# Pairing a minibinder with an exposed strand of a Helicobacter protein

An exposed β-strand poses two chemical problems for a binder. Its backbone offers hydrogen bonds only to a partner in the right register, and the nonpolar side chains around it need to be covered without forcing the two backbones apart. Here the strand belonged to a uracil-DNA glycosylase-like domain-containing protein from Helicobacter, and the binder was an 84-residue miniprotein.

Target sequence: MERLLGETYTNTNLDKPQNKPLNKQVYEGIENCNLCKRHQNSKPVIGLFNPTSKLTFITLTPMLDSQLNFLNNLKAAMLESIIQKVFNCPLKDCSILSLLKCDSNSLNLEEEINACLFHLTWQLDNSASKVIVVFGEILPKRLLNLSKEESFGRIVSLKTKHFLSTHALEDMLKNPTLKKEALAHFKIALQFLNQS

Starting binder sequence: NPNIELPPGVLLMTLRDGDITIRVYFERRRGRNFVRLIGSSPNLVMLKLILAPESVRTEEELRRFAEEQAREFLAEHKELRKYV

Co-folded model of the target and the binder:
Amino acid sequence: MERLLGETYTNTNLDKPQNKPLNKQVYEGIENCNLCKRHQNSKPVIGLFNPTSKLTFITLTPMLDSQLNFLNNLKAAMLESIIQKVFNCPLKDCSILSLLKCDSNSLNLEEEINACLFHLTWQLDNSASKVIVVFGEILPKRLLNLSKEESFGRIVSLKTKHFLSTHALEDMLKNPTLKKEALAHFKIALQFLNQS
Amino acid sequence: NPNIELPPGVLLMTLRDGDITIRVYFERRRGRNFVRLIGSSPNLVMLKLILAPESVRTEEELRRFAEEQAREFLAEHKELRKYV
């Protein structure tokens, strides 16, 4: 199967893995992943993966535990509030995913992203989501090969998928100006979702 | 097997039409040459990755291919003009 280490999501459109089934065995592969050192301190979390949903939220690290409860921290609480209050979206109608599947400290972030990214790109390839909201500048760089200046606050279309990138949750917690900017960005994503 | 002596990620050309900009970058992956298009308007960005044909063997041919693809992309994606 194709390995996506060091590649952006845009490169998968021409060299997609042939006929990967969307089934439980692929999920179990994520659960047993040991490709980087992050697994030593935390089991991988698949996230809330609703492949028929039209809306997906993506963070760098997990916001849910393995039982799909939001983690007990400020970032996860903020994300839950955004989904419920800004997008007015029940959990059954969206996906909540992360780039890095294990919730542990980073020793070498670039190597960890390189090793882990293919799980997320597989989930995106096997999702009907039209609107994908991503947090922080790492995700548009690694998924779309776009900088913050090229991506934040605009809809970025790649075939049937439409990405909206904004500030990392931790940055919005620290800076009310960034939170206000992110609210405007979410409105753009919501308007785009409602027009389809 | 074309041997194009350009660094991956280099900008091949830019096409402008009013508020719309289409940038085309060279990409090389797994021994194959691609052009990556970024079409931008104030509120919309559209991305496309296109495999360069094997008949494209020189830098000059690649730049001409890139321009052709940019013009087709602009014509195909009129939503870059209308989307807010």

All structures here were modeled, so every effect on binding should be read as a prediction rather than a measurement.

In the starting design, the binder's fourth strand paired with the target through backbone hydrogen bonds from V45 and L47 to target I155 and S157. Binder L44, V45 and L47 covered the surrounding side chains, while I38 lay against target L146. Binder S41 made a backbone hydrogen bond to target R154, and R30 formed a salt bridge with target D15. Each variant was built on the best design so far and compared with it.

## 1. R32I

Binder R32, in the third strand, had no steady contact with the target. Replacing it with isoleucine left predicted affinity essentially unchanged. The new side chain made no lasting contact either, which suggested that the interface did not depend on this charge. The starting design was kept.

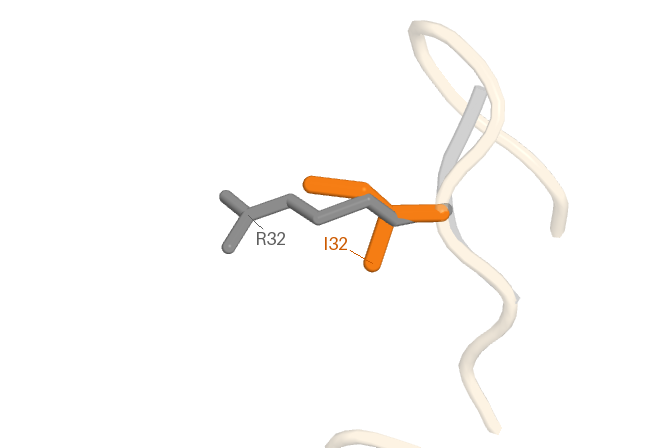
R32I, with the old binder laid onto the new pose and no target residue close enough to draw; close-ups show old side chains in gray, new ones in orange and target residues in blue. Throughout, dashed lines are the polar contacts of just the one model drawn; the discussion ignores those that don't recur across predictions.

## 2. L44F and V45I

Both mutations enlarged side chains on the binder's pairing strand. L44 had rested on target I155, while V45 had touched target R154 and V156 and hydrogen-bonded to the strand backbone.

The predicted effect was neutral, and neither was kept. In a shifted pose, F44 also reached target F192, and I45 added target L146 and E150 while preserving the pairing. The backbone hydrogen bond to target R154 passed from binder S41 to P42. Wider coverage evidently did not guarantee a better fit.

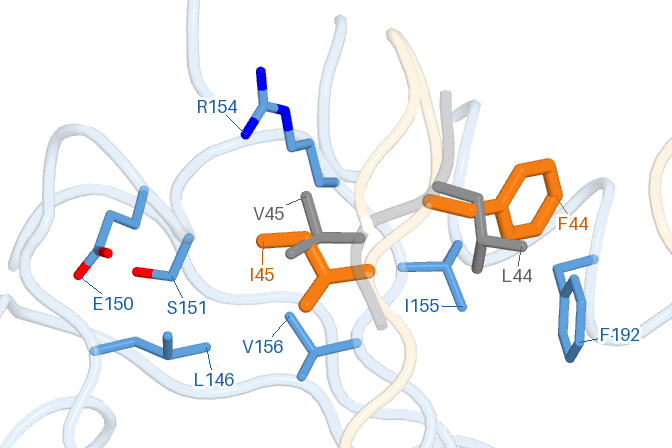
L44F and V45I with target L146, E150, R154, I155, V156 and F192.

## 3. R32K

Lysine preserved the positive charge of binder R32, which had no stable target partner. Predicted affinity held level, and the mutation was dropped. The pose moved, but K32 found no partner either, in keeping with the indifference to isoleucine here.

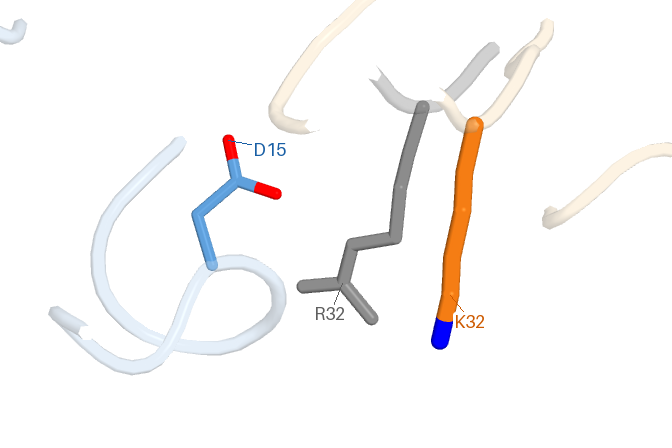
R32K with target D15.

## 4. L47Y

Binder L47, on the pairing strand, sat against target L144, L146 and V156 and made a backbone hydrogen bond with target S157. With tyrosine there, the variant was a comparable predicted binder and was not adopted.

Y47 kept V156 and the backbone bond but exchanged the two target leucines for L158. As the pose shifted, binder S40 and P42 formed hydrogen bonds to target R154, and binder L80 met target H162. These gains may have offset the lost packing.

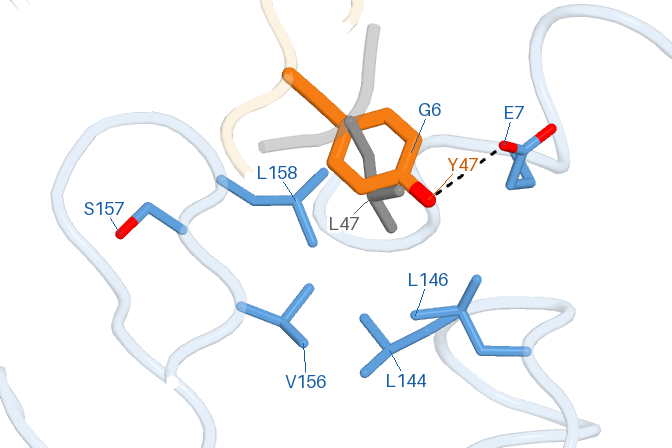
L47Y with target L144, L146, V156, S157 and L158.

## 5. N43R

Binder N43, in the loop leading into the pairing strand, only grazed target R154 and I155. Predicted affinity rose with arginine, and this variant became the best design so far.

R43 made a backbone-to-backbone hydrogen bond with target I155. Elsewhere, binder R29 formed a salt bridge with target E7 and binder Y83 hydrogen-bonded to target Q195, while the S41 bond to target R154 was lost. Since R43 bonded through its main chain, the benefit may have come from a loop shape that extended the pairing, more than from the charge.

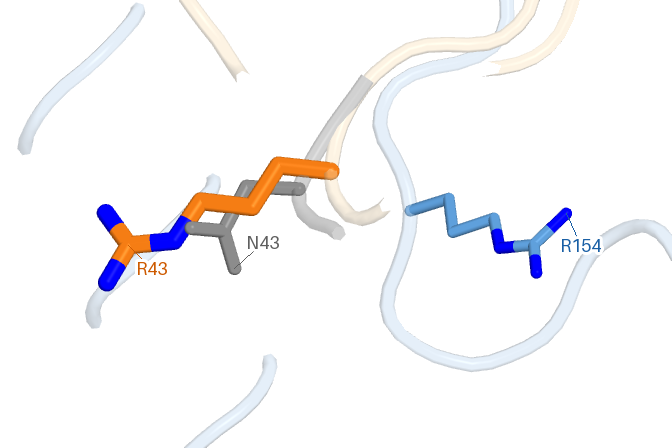
N43R with target R154.

## 6. L47F

On the N43R background, phenylalanine replaced binder L47, which still covered target L144, L146 and V156 and paired with target S157. Predicted affinity fell sharply, so leucine stayed.

The variant could not be placed on the target with confidence, leaving no contacts to interpret. A rigid ring might have fitted poorly here, but size alone was an incomplete explanation, since tyrosine had been tolerated in the starting design.

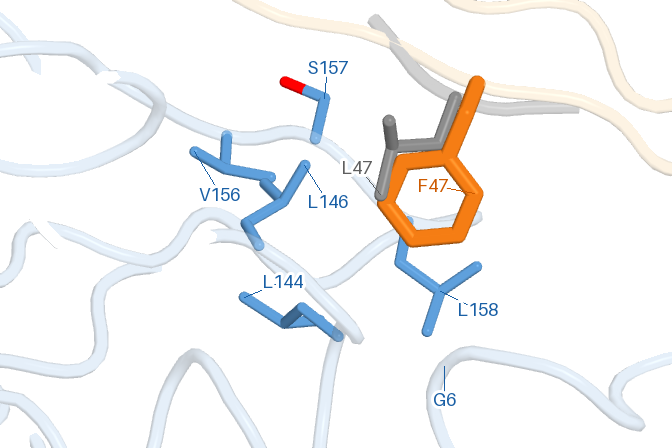
L47F with target L144, L146, V156, S157 and L158.

## 7. H77Y

H77 lay in the binder's helix and had no persistent contact with the target. The tyrosine variant was a much better predicted binder and became the best design so far, carrying N43R with it.

Y77 made no steady target contact itself, but the pose changed. Binder L80 settled against target H162 and F192, and binder V84 against target I155, while Y83 lost its hydrogen bond to target Q195. The effect was probably indirect: the larger ring may have repositioned the end of the helix, bringing its nonpolar side chains onto the surface beside the target strand.

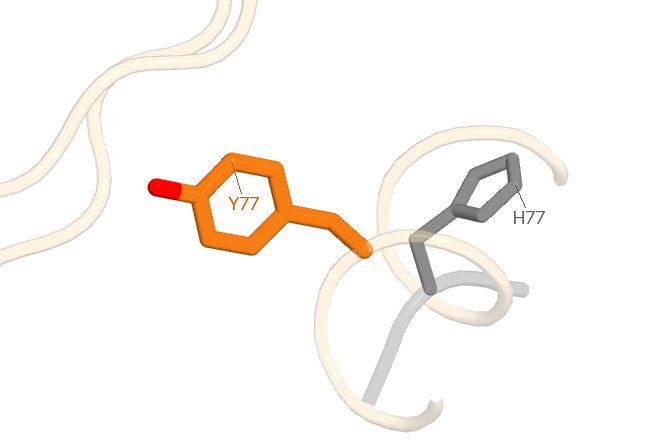
H77Y, with no target residue close enough to draw.

## 8. L47F with Y77 present

The phenylalanine mutation was repeated in the new background, where binder L47 touched target L144 and V156 and paired with target S157. The predicted effect was strongly negative, and it was rejected.

F47 retained V156 and the backbone bond but traded target L144 for L158. The shifted pose added contacts from binder S41, L49 and Y83 to target R154, L14 and Q195, respectively. Losing L144 may have mattered, although Y47 had made a similar trade without penalty, so the contacts did not fully explain the result.

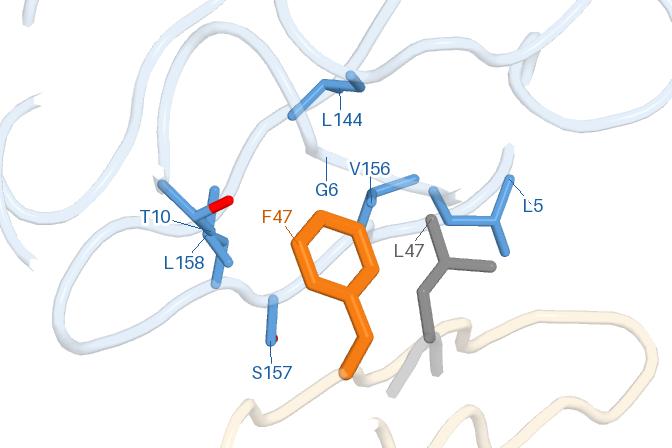
L47F with target L144, V156, S157 and L158.

## 9. L49S and L51G

Two leucines farther along the binder's fourth strand were cut back. L49 had only brushed target E7 and N11, and L51 had no regular contact. Predicted affinity was about the same, and both leucines were retained. The pose shifted, with neither new residue engaging the target, so this end of the strand appeared to contribute little.

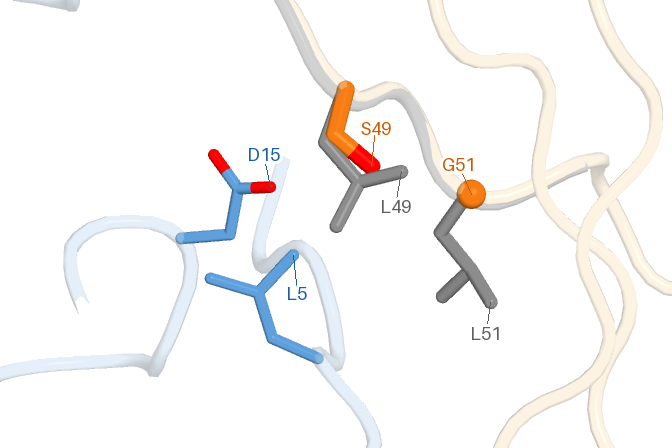
L49S and L51G with target L5 and D15, the old binder laid onto the new pose.

## 10. S41F

Binder S41, at the end of the third strand, lay in marginal contact with target R154. Phenylalanine made the design a far poorer predicted binder and was discarded.

F41 had no steady target contact, so the contacts offered little explanation. A bulky nonpolar ring may have disturbed the turn into the pairing strand, a setting that often suits smaller polar residues.

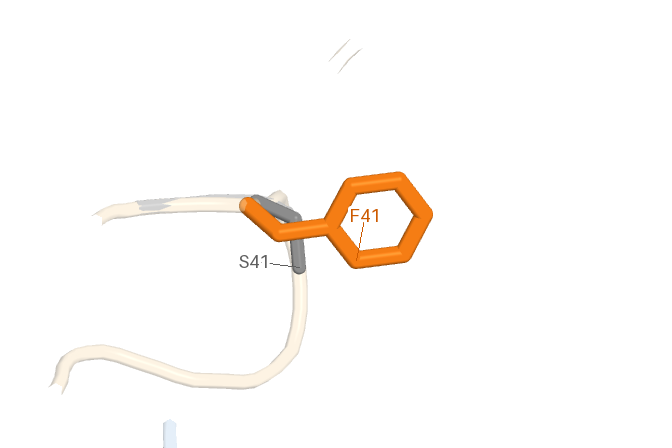
S41F, with no target residue close enough to draw.

## 11. S41N and I50V

Asparagine replaced binder S41, which only skimmed target R154, and valine replaced I50, a fourth-strand residue with no stable target contact. Predicted affinity was higher, and both mutations joined N43R and H77Y in the best design so far.

N41 made a backbone hydrogen bond to target R154 as binder P42 lost its own. V50 stayed out of contact, but neighboring L49 now touched target L4. Asparagine may have suited the turn, though the gain could not be assigned to either mutation alone.

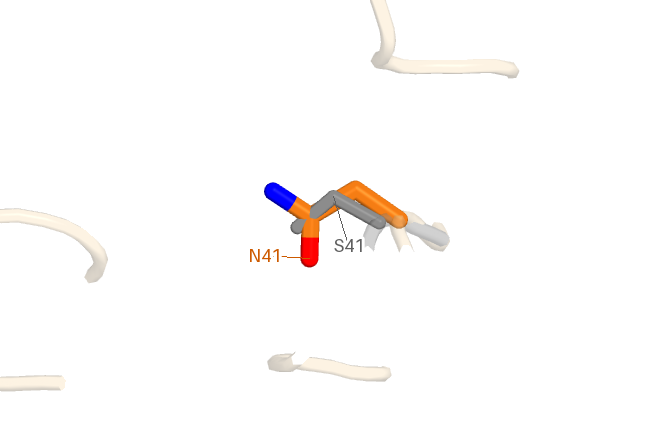
S41N, with no target residue close enough to draw.

## 12. I38V

By this stage, I38 in the binder's third strand no longer had a steady target contact. Shortening it to valine had no clear predicted effect, and isoleucine remained. V38 was also out of contact, and the shifted pose separated binder L49 from target L4. That contact seemed dispensable.

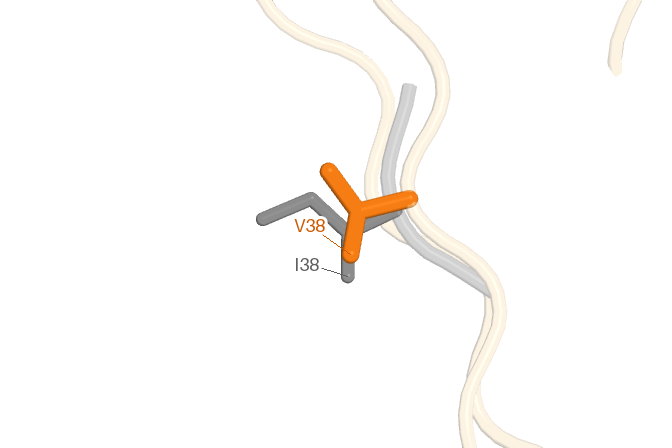
I38V, with no target residue close enough to draw.

## 13. E54D and Y83K

Binder E54 occupied a loop with no lasting target contact, while Y83, at the end of the helix, leaned on target F192. Together the mutations left predicted affinity level, and neither was carried forward.

D54 made no steady contact, and binder L49 lost target L4. K83 still lay against target F192, suggesting that the hydrocarbon stretch of lysine could stand in for the ring.

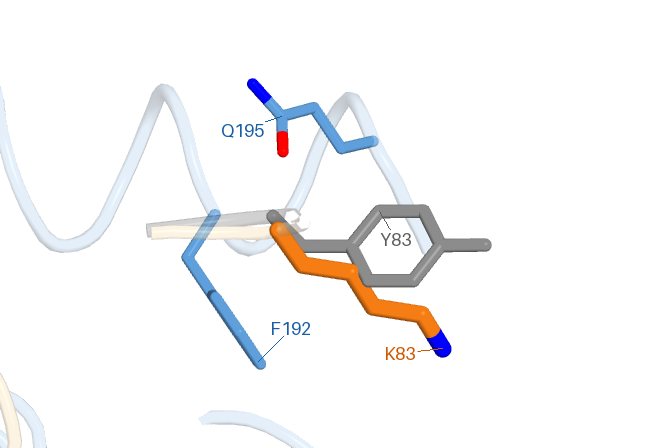
Y83K with target F192 and Q195.

## 14. L44F and E54D

This variant combined phenylalanine at binder L44, which rested on target I155, with aspartate at the noncontacting loop residue E54. Predicted affinity was lower, and the pair was set aside.

F44 touched target I155 and S157, and D54 had no target partner. The pose shifted, and both binder L80 and Y83 lost target F192. The larger ring may have interfered with the helix's approach. However, each mutation had appeared earlier in a neutral pair, and neither was tested alone.

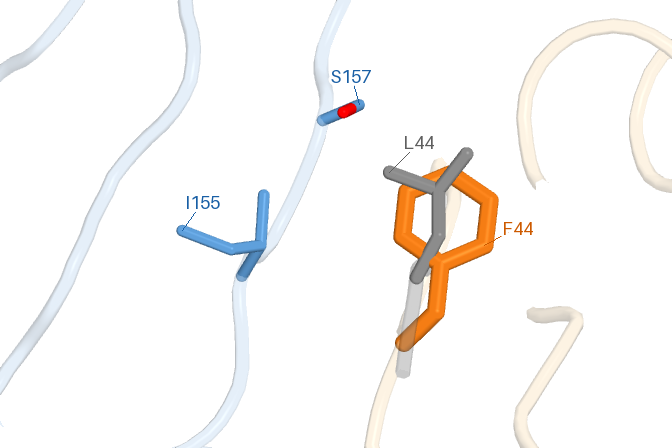
L44F with target I155 and S157.

## 15. P42A

Binder P42, in the loop before the pairing strand, made only glancing contact with target R154. With alanine, predicted affinity neither rose nor fell appreciably, so proline was kept. A42 touched R154 just as lightly, and binder L49 parted from target L4. The turn apparently did not require proline's rigidity.

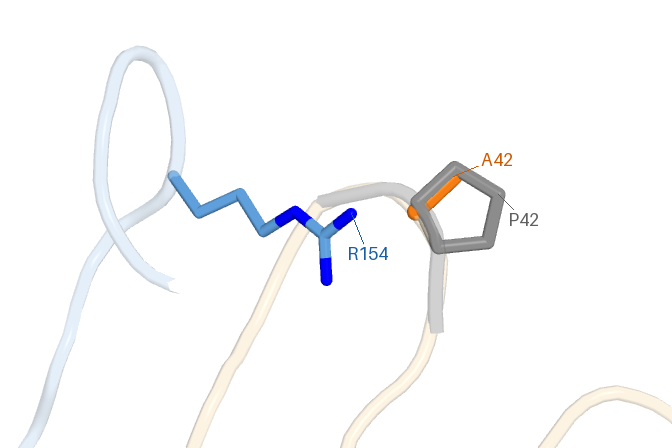
P42A with target R154.

## 16. E60G

E60, in the binder's helix, had no steady target partner. The glycine variant was an equivalent predicted binder and was not taken forward. The pose moved, and G60 stayed out of contact. Glycine generally destabilizes helices, but no such cost was evident in the predicted binding.

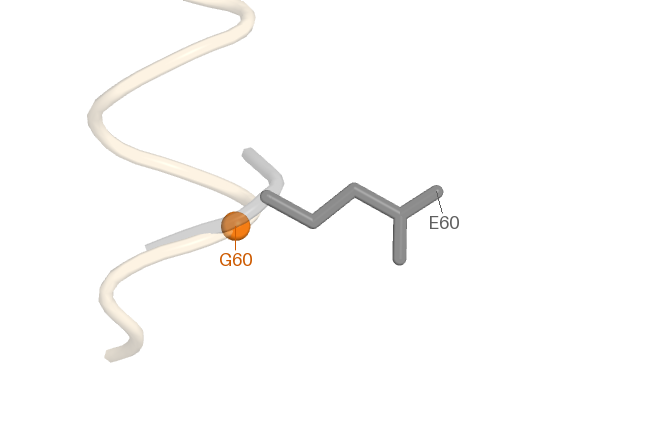
E60G, with no target residue close enough to draw.

## 17. D17E

Binder D17, in the first strand, also lacked a regular target contact. Lengthening it to glutamate was neutral for predicted affinity, and aspartate stayed. The pose shifted and binder L49 lost target L4, but the extra reach brought the carboxylate no target partner.

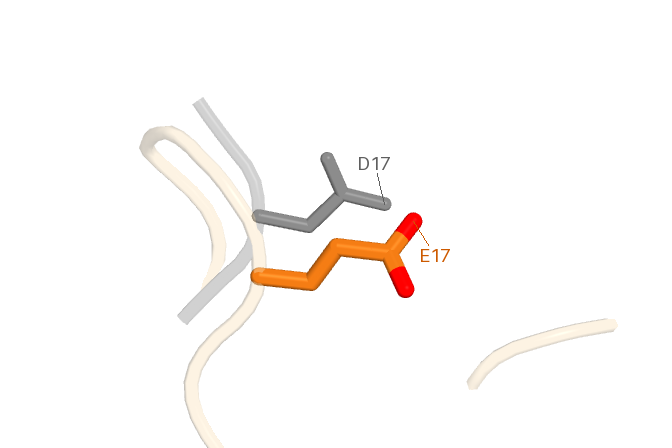
D17E, with no target residue close enough to draw.

## 18. R29E

This mutation reversed the charge of R29 in the binder's second strand, which by then had no steady target contact. Predicted affinity was much as before, and arginine was retained.

E29 lay against target R3 and formed a salt bridge with it, while binder L49 lost target L4. A peripheral ion pair may have gained little because water competes well for exposed charges.

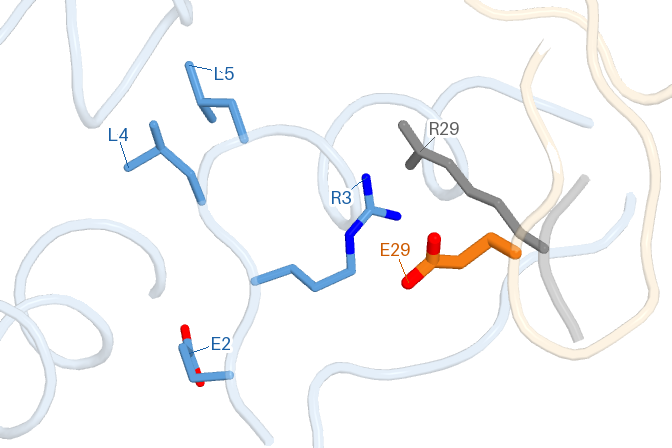
R29E with target E2, R3, L4 and L5.

## The resulting design

The best design overall was variant 11, carrying S41N, N43R, I50V and H77Y. It was a far better predicted binder than the start, and its interface was modeled with confidence.

Final binder sequence: NPNIELPPGVLLMTLRDGDITIRVYFERRRGRNFVRLIGSNPRLVMLKLVLAPESVRTEEELRRFAEEQAREFLAEYKELRKYV

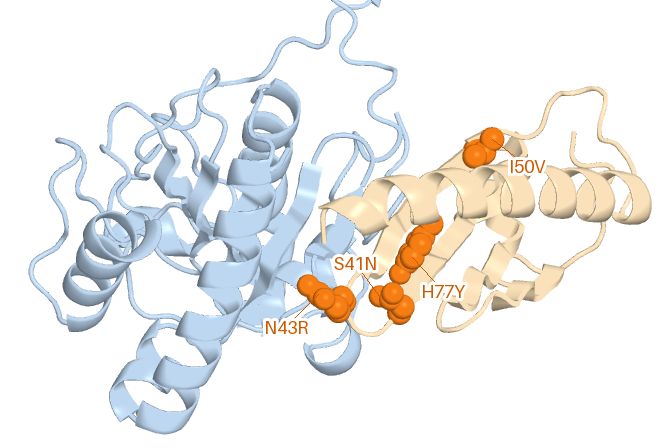
The final complex, with the target in pale blue, the binder in pale orange and the side chains that differ from the start as orange spheres.

## What this target wants from a binder

The predictions favored backbone pairing from binder R43, V45 and L47 to target I155 and S157, flanked by aliphatic side chains: L44 on target I155, V45 on target V156, and L47 on target L144 and V156. In the preceding turn, they favored arginine at 43 and a small polar residue at 41, where asparagine made a backbone hydrogen bond to target R154.

They also favored nonpolar cover from the end of the binder's helix, with L80 on target H162 and F192, Y83 on target F192, and V84 on target I155 and F192. Tyrosine at 77 appeared to support this arrangement indirectly, while position 83 accepted lysine in a paired mutation.

The predictions argued most strongly against phenylalanine at binder positions 41 and 47, and less conclusively at 44. Peripheral charge changes brought no predicted gain. The favored binder kept its strand in register and its helix seated beside it, without adding bulk to the paired strand.